The target is a DUF6673 family protein from Bacillota. Its binding site is a mostly helical surface, with a nonpolar center bordered by polar and charged residues.

Target sequence: MILKLNDTEIELDFDICEPDTLEKYEKSLDKVIEKTTFNEKDKLSTSEKVRIQCLAVFEFFDSVFGEGSKEDIFGEKVNLRDCLIAFNQVIEEAARQNKEIEELTNKYTPNRAQRRHKKNVGV

Starting minibinder, 69 residues: DDIEILVRLFSLLLSLIKMVRKVAKRIKKNGGDSEDDEEFRAILRILEAAIAAVRRELTRVIERSEKKQ

Structure prediction before any mutation:
């Protein structure tokens, strides 16, 4: 896939048909969810929440694309907009790949399979 | 504040993704084509639409926040 961020394009190897890639993606996504689930009683400031969310995205990229990927993509910056732009592109690509797989399966499967239309958001 | 909106929208997106994954796992455990699976697939379609809407709103707020800088 081609990741577009701050007028640059970065080529990332991302294919959910590969079992190792799919496993890394799913496990890393669970960790982002776990780390960013805020308790309302904790009274975190907006700045603290931003930091937690950015750090979770950094770990996601290192886990899915390999150690050092966070530095290659984001550098030393901790910027929520950059993190969300990059994260959304991966989620969209995973959804696109999953939908493509479903369409291929439906072409070669009886009509009953069309009633099983799946999500297209890559989860 | 746009930054707080982004924080909340990201949290919402992740919560929706979590729900989709839970429902999808239940369909796999149930073996596919039962009547109960049709109800869960309808829930998946609703959640996927909600995810798409949240992602569109994230993009809109990101673009708006960049223009203020």
């Amino acid at each position: 896939m081609i990741l577009k961020l701050n007028d640059t394009e970065i080529e990332l190897d991302f294919d959910i048909c590969e079992p190792d890639t799919l496993e890394k993606y799913e496990k890393s996504l669970d960790k982002v969810i776990e780390k960013t689930t805020f308790n309302e009683k904790d009274k975190l400031s907006t700045s603290e929440k931003v930091r937690i969310q950015c750090l979770a995205v950094f770990e996601f990229f290192d886990s899915v694309f390999g150690e050092g990927s966070k530095e290659d993509i984001f550098g030393e910056k901790v910027n929520l907009r950059d993190c969300l732009i990059a994260f959304n592109q991966v989620i969209e690509e995973a959804a696109r790949q999953n939908k493509e797989i479903e369409e291929l399966t439906n072409k070669y499967t009886p009509n009953r399979a069309q009633r099983r239309h799946k999500k297209n958001v890559g989860v | 504040d746009d930054i707080e909106i982004l924080v909340r929208l990201f949290s919402l997106l992740l919560s929706l993704i979590k729900m989709v994954r839970k429902v999808a796992k239940r369909i796999k455990k149930n073996g596919g084509d039962s009547e109960d699976d049709e109800e869960f697939r309808a829930i998946l379609r609703i959640l996927e639409a909600a995810i798409a809407a949240v992602r569109r709103e994230l993009t809109r707020v990101i673009e708006r926040s960049e223009k203020k800088q």

Binder helix 1 lies across target Leu29, Val32, Ile33, Val57, Leu84 and Phe87, while helix 2 reaches target Ile85 and Glu92. All structures and outcomes here are computed predictions, with no experiment behind them. Each mutant carries swaps in the binder and is compared with the parent sequence, meaning the best design so far.

S11E replaces a helix 1 serine that hydrogen-bonds to target Gln53. In silico, the mutant's affinity is on par with the parent sequence. The glutamate gives up that bond and rests against target Phe38, apparently an even trade.

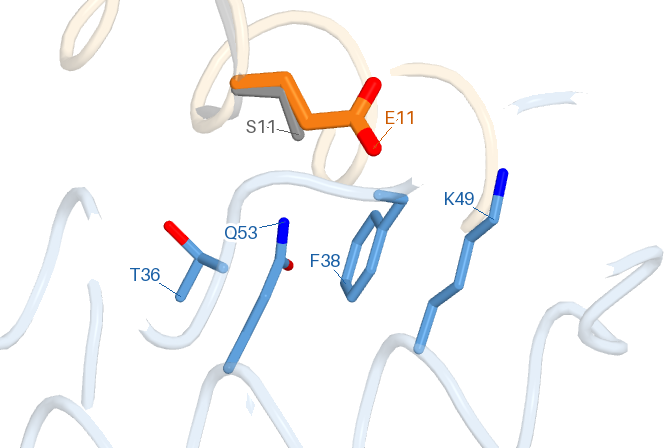
S11E with target Thr36, Phe38, Lys49 and Gln53, showing the old side chain in gray, the new one in orange and target residues in blue. Each close-up shows one of several predicted models, with close polar atoms joined by dashes; the text goes by what most predictions agree on, which may be fewer bonds.

L14Y+E38Q changes a helix 1 leucine seated against target Val32, Ile33, Thr36 and Phe87, and a helix 2 glutamate with no lasting target contact. The predicted effect is much weaker binding. The mutant cannot be placed reliably on the target, so its contacts are unknown. Tyrosine may be too bulky for the leucine's place.

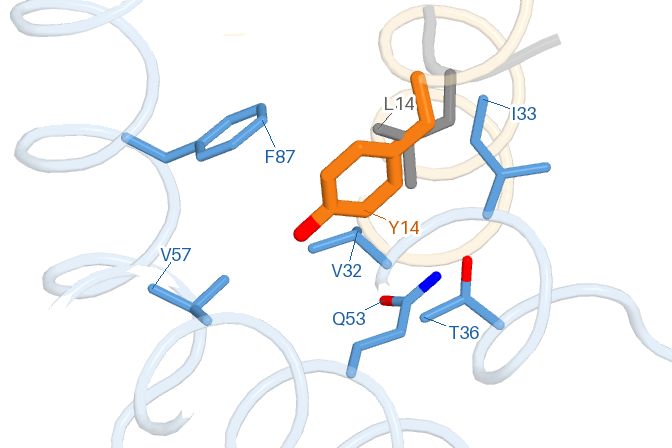
L14Y among target Val32, Ile33, Thr36 and Phe87.

L6I+R41M alters a helix 1 leucine touching target Leu84 and a helix 2 arginine near the like charge of target Lys118. The mutant is predicted to be affinity-lowering. The isoleucine meets target Leu80 instead of Leu84, and the methionine meets target Arg116. Losing the Leu84 contact may outweigh any relief from charge repulsion.

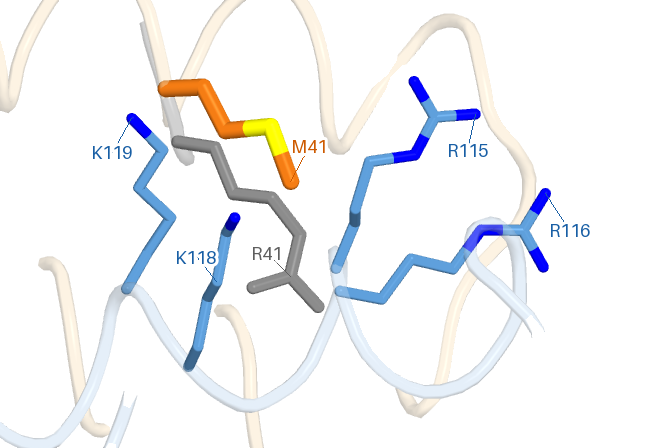
R41M beside target Arg115, Arg116, Lys118 and Lys119.

L6Y changes only the leucine that touches target Leu84. The predicted call is that it greatly reduces binding. The tyrosine reaches target Leu80 as well as Leu84, and the binder shifts, suggesting that the ring fits only by unsettling the wider interface.

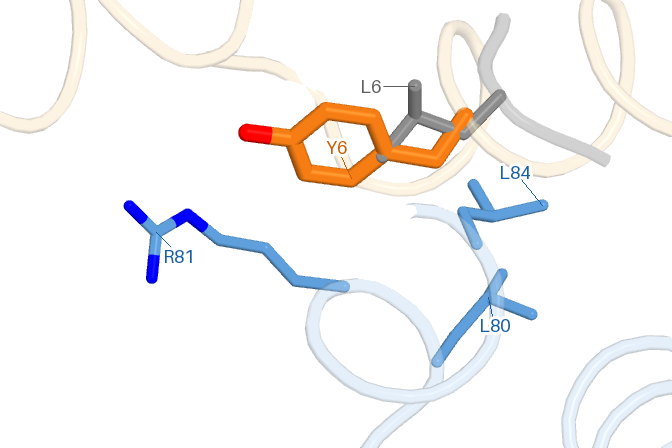
L6Y with target Leu80, Arg81 and Leu84.

I17M+R55Y replaces a helix 1 isoleucine touching target Leu29 and Val123, and a helix 2 arginine salt-bridged to target Glu92. Modelled binding is a regression from the parent sequence. The methionine contacts target Leu29 and Ile91, while the tyrosine lies against target Asn88 and hydrogen-bonds to Glu92. Binder Val7 loses its packing against target Gln53, so the new shapes may disturb the seating of helix 1.

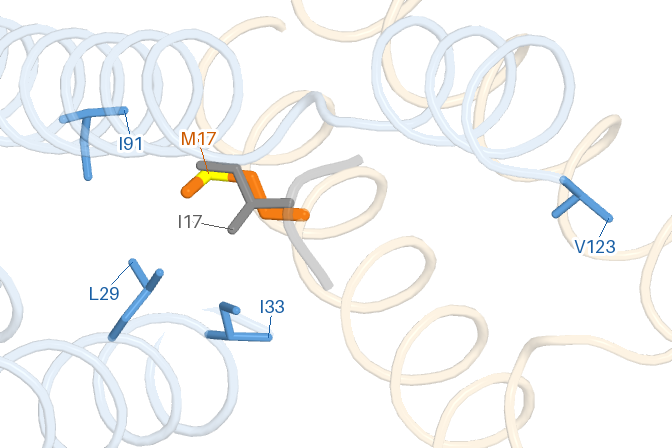
I17M near target Leu29, Ile33, Ile91 and Val123.

I3R+L14F changes a helix 1 isoleucine that grazes target Thr46, Val50, Leu80 and Arg81, along with the binder's central Leu14. Computed affinity falls far below that of the parent sequence. The arginine only brushes the target. The phenylalanine keeps target Val32, Thr36 and Phe87 but loses Ile33, and the binder moves. Crowding by a ring at position 14 is again plausible, though the arginine may contribute.

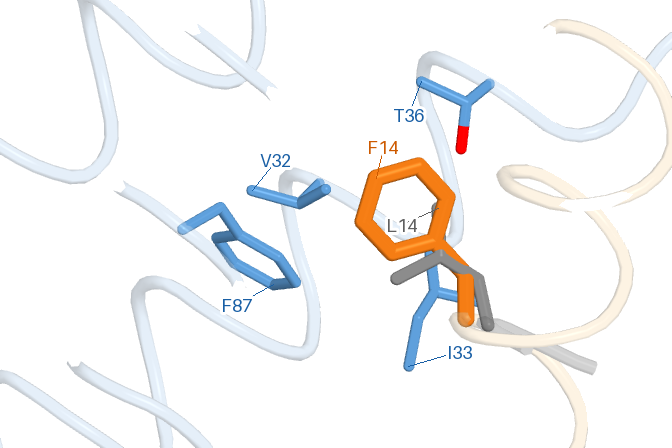
L14F among target Val32, Ile33, Thr36 and Phe87.

L14D+R41T replaces the same leucine on the nonpolar patch and the arginine near target Lys118. Binding is expected to become much weaker. The aspartate touches target Ile33 and hydrogen-bonds to Thr36 but loses Val32 and Phe87, while the threonine finds no regular partner. A hydrogen bond probably cannot repay the cost of burying a charge here.

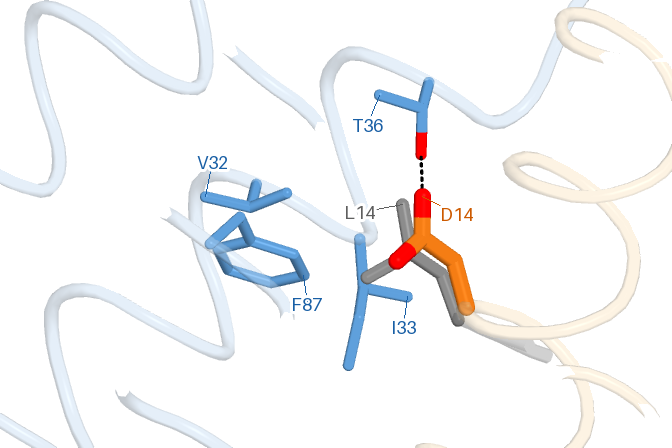
L14D with target Val32, Ile33, Thr36 and Phe87.

K18Q swaps a helix 1 lysine lying against target Ile33. The mutant is predicted to be affinity-preserving. Glutamine keeps the contact, which suggests that the positive charge matters little.

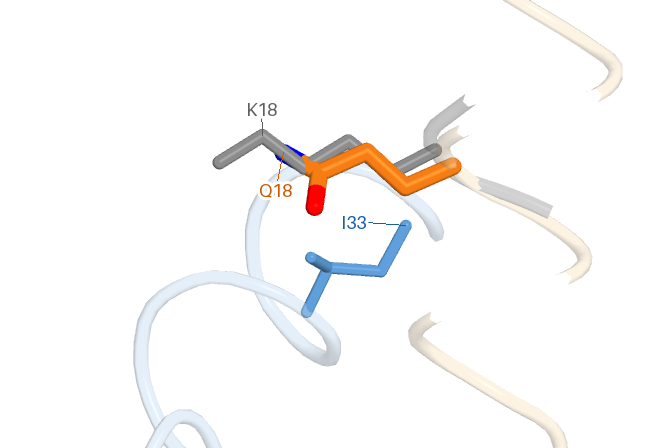
K18Q beside target Ile33.

L14I+A24T changes the leucine touching target Val32, Ile33, Thr36 and Phe87, and a helix 1 alanine with no persistent contact. The prediction is enhanced binding, and this mutant becomes the parent sequence. The isoleucine keeps all of those neighbors except Thr36, and the new threonine does not engage the target. As the binder resettles, its Leu13 meets target Phe87 and its Arg21 forms a salt bridge with target Glu26. Binder Arg55 gains target Asn88 but loses its bridge to target Glu92. A branched aliphatic residue may seat helix 1 better, although neither swap is tested alone.

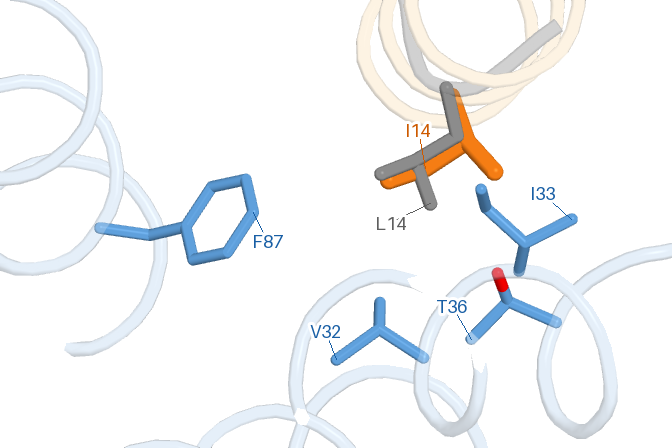
L14I among target Val32, Ile33, Thr36 and Phe87.

E48K reverses the charge of a helix 2 glutamate that has no stable target partner in the new parent. Modelled binding shows essentially no change. The lysine forms a salt bridge with target Glu102, perhaps too exposed to water to add much.

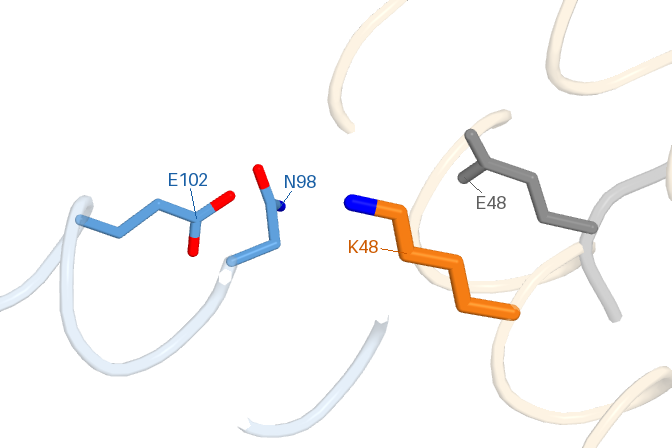
E48K near target Asn98 and Glu102.

R55I replaces the arginine that now lies against target Asn88, Ile91 and Glu92 without a salt bridge. In silico, affinity improves over the parent sequence, and the swap is carried forward. Isoleucine keeps the same neighbors, and binder Ile17 gains contact with target Phe87. A compact nonpolar side chain probably supplies this packing without the cost of confining a flexible, charged one.

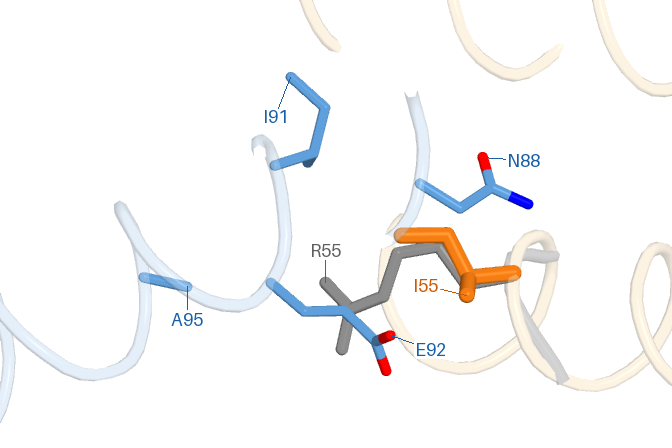
R55I with target Asn88, Ile91, Glu92 and Ala95.

K28A+E48K changes a helix 1 lysine salt-bridged to target Glu26, together with the binder's unpartnered Glu48. Binding is expected to be neither stronger nor weaker. The alanine loses touch with the target, while the new lysine pairs with target Glu102. Since E48K alone is also neutral, neither bridge seems essential.

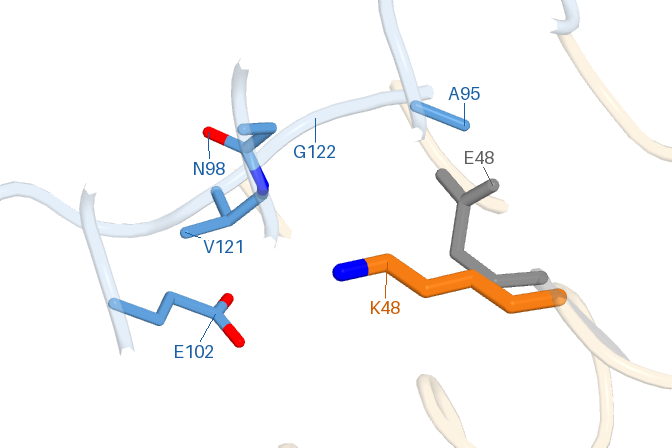
E48K near target Ala95, Asn98 and Glu102.

E66D shortens a helix 2 glutamate that just brushes target Arg81 and Ile85. The mutant is computed to be affinity-preserving. The aspartate settles against target Arg81 and forms a salt bridge, which may count for little so near the binder's end.

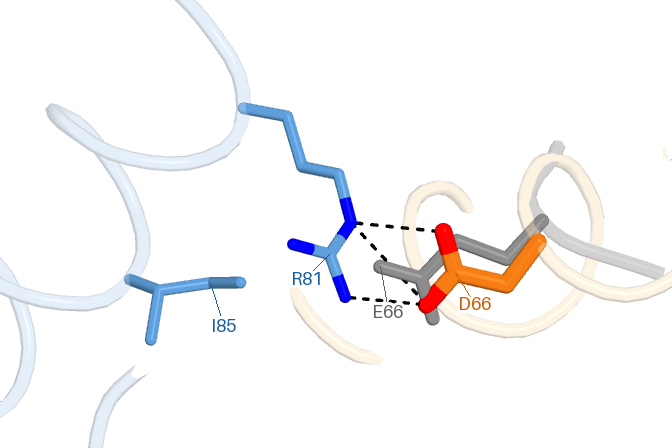
E66D beside target Arg81 and Ile85.

S11E+E66D replaces the serine bonded to target Gln53 and the glutamate skimming target Arg81 and Ile85. The predicted call is no appreciable effect on binding. Binder Glu11 touches target Phe38 and pairs with target Lys49, and binder Asp66 pairs with target Arg81. Binder Ile14 loses target Val32, possibly offsetting those gains.

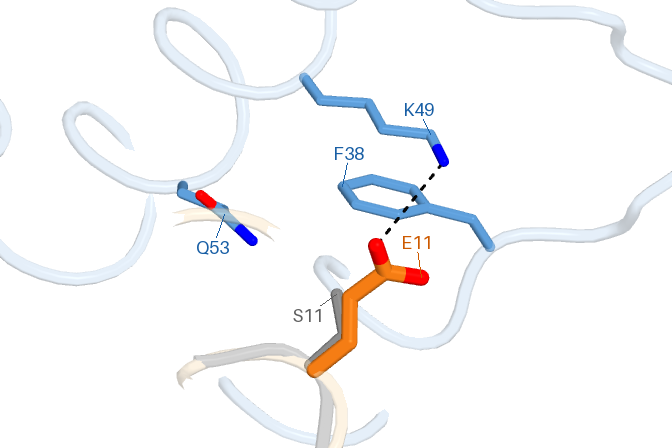
S11E with target Phe38, Lys49 and Gln53.

S11E alone, now in the current parent, again changes the hydrogen-bond partner of target Gln53. Modelled binding is about unchanged. The glutamate meets target Phe38 and bridges to Lys49, binder Glu4 gains target Thr46, and binder Ile14 loses target Val32. The exchanges appear to balance.

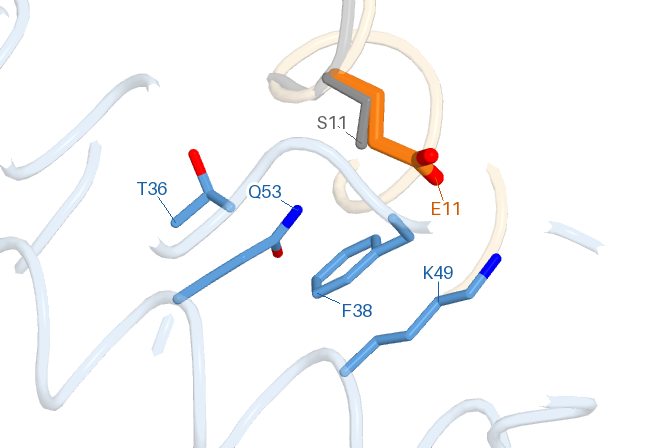
S11E near target Thr36, Phe38, Lys49 and Gln53.

I17S+I55A changes two binder isoleucines, the first touching target Leu29, Phe87 and Ile91, the second target Asn88, Ile91 and Glu92. Computed affinity declines sharply relative to the parent sequence. The serine loses target Phe87, and the alanine keeps only target Glu92. The binder shifts, breaking the salt bridges from its Lys25 and Lys28 to target Asp30 and Glu26. The smaller side chains probably leave the interface underfilled, though their effects cannot be separated.

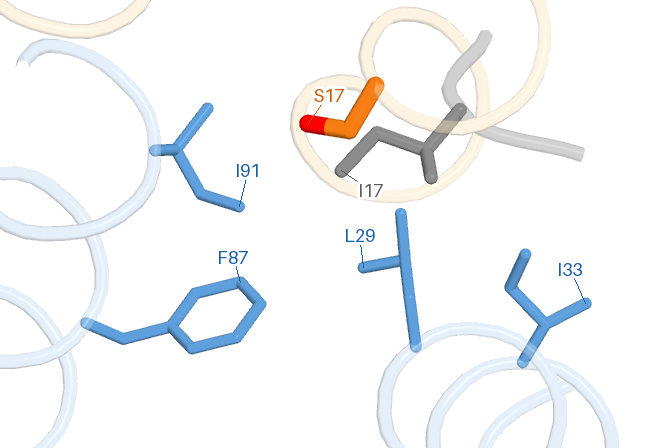
I17S among target Leu29, Ile33, Phe87 and Ile91.

S11E+K18A replaces the serine bonded to target Gln53 and the lysine resting on target Ile33. The expected effect is binding of about the same strength. The glutamate again engages target Phe38 and Lys49, and the alanine still reaches target Ile33, so a long side chain seems unnecessary at position 18.

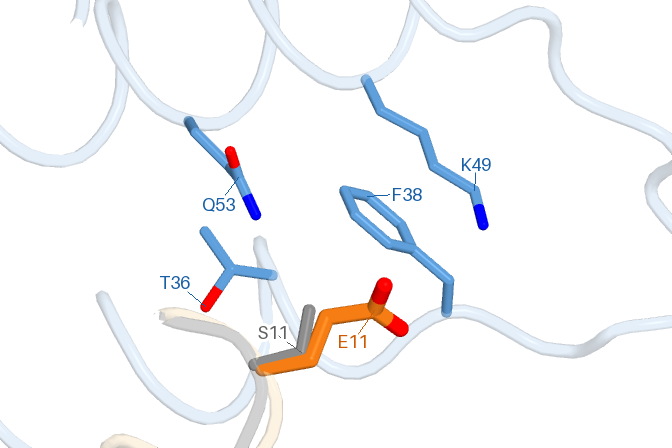
S11E with target Thr36, Phe38, Lys49 and Gln53.

The best design overall is L14I+A24T+R55I. Its interface is modelled with confidence, and it is predicted to bind far better than the starting minibinder.

Final sequence: DDIEILVRLFSLLISLIKMVRKVTKRIKKNGGDSEDDEEFRAILRILEAAIAAVIRELTRVIERSEKKQ

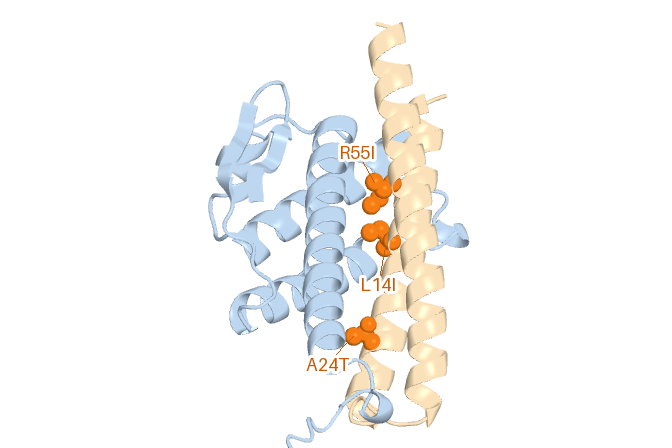
The final complex, with the target in pale blue, the binder in pale orange and side chains that differ from the start as orange spheres.

The predictions favor a binder with a closely fitted nonpolar face. On helix 1, Leu6, Phe10, Leu13, Ile14 and Ile17 cover the target surface formed by Leu29, Val32, Ile33, Val57, Leu84, Phe87 and Ile91. On helix 2, Ile55 meets target Asn88, Ile91 and Glu92, and Ile62 meets target Ile85. Of the residues tried, leucine is favored at binder position 6 and isoleucine at 14, 17 and 55. The case for positions 10, 13 and 62 rests on contacts alone.

Around this core, binder Arg21, Lys25 and Lys28 complement target Glu26 and Asp30, though Lys28 appears dispensable. Binder positions 11, 18, 48 and 66 tolerate the swaps tried, and added salt bridges bring no clear predicted gain. The predictions argue against tyrosine at 6 and, on the evidence of paired swaps, against aromatic rings or a negative charge at 14 and small side chains at 17 and 55.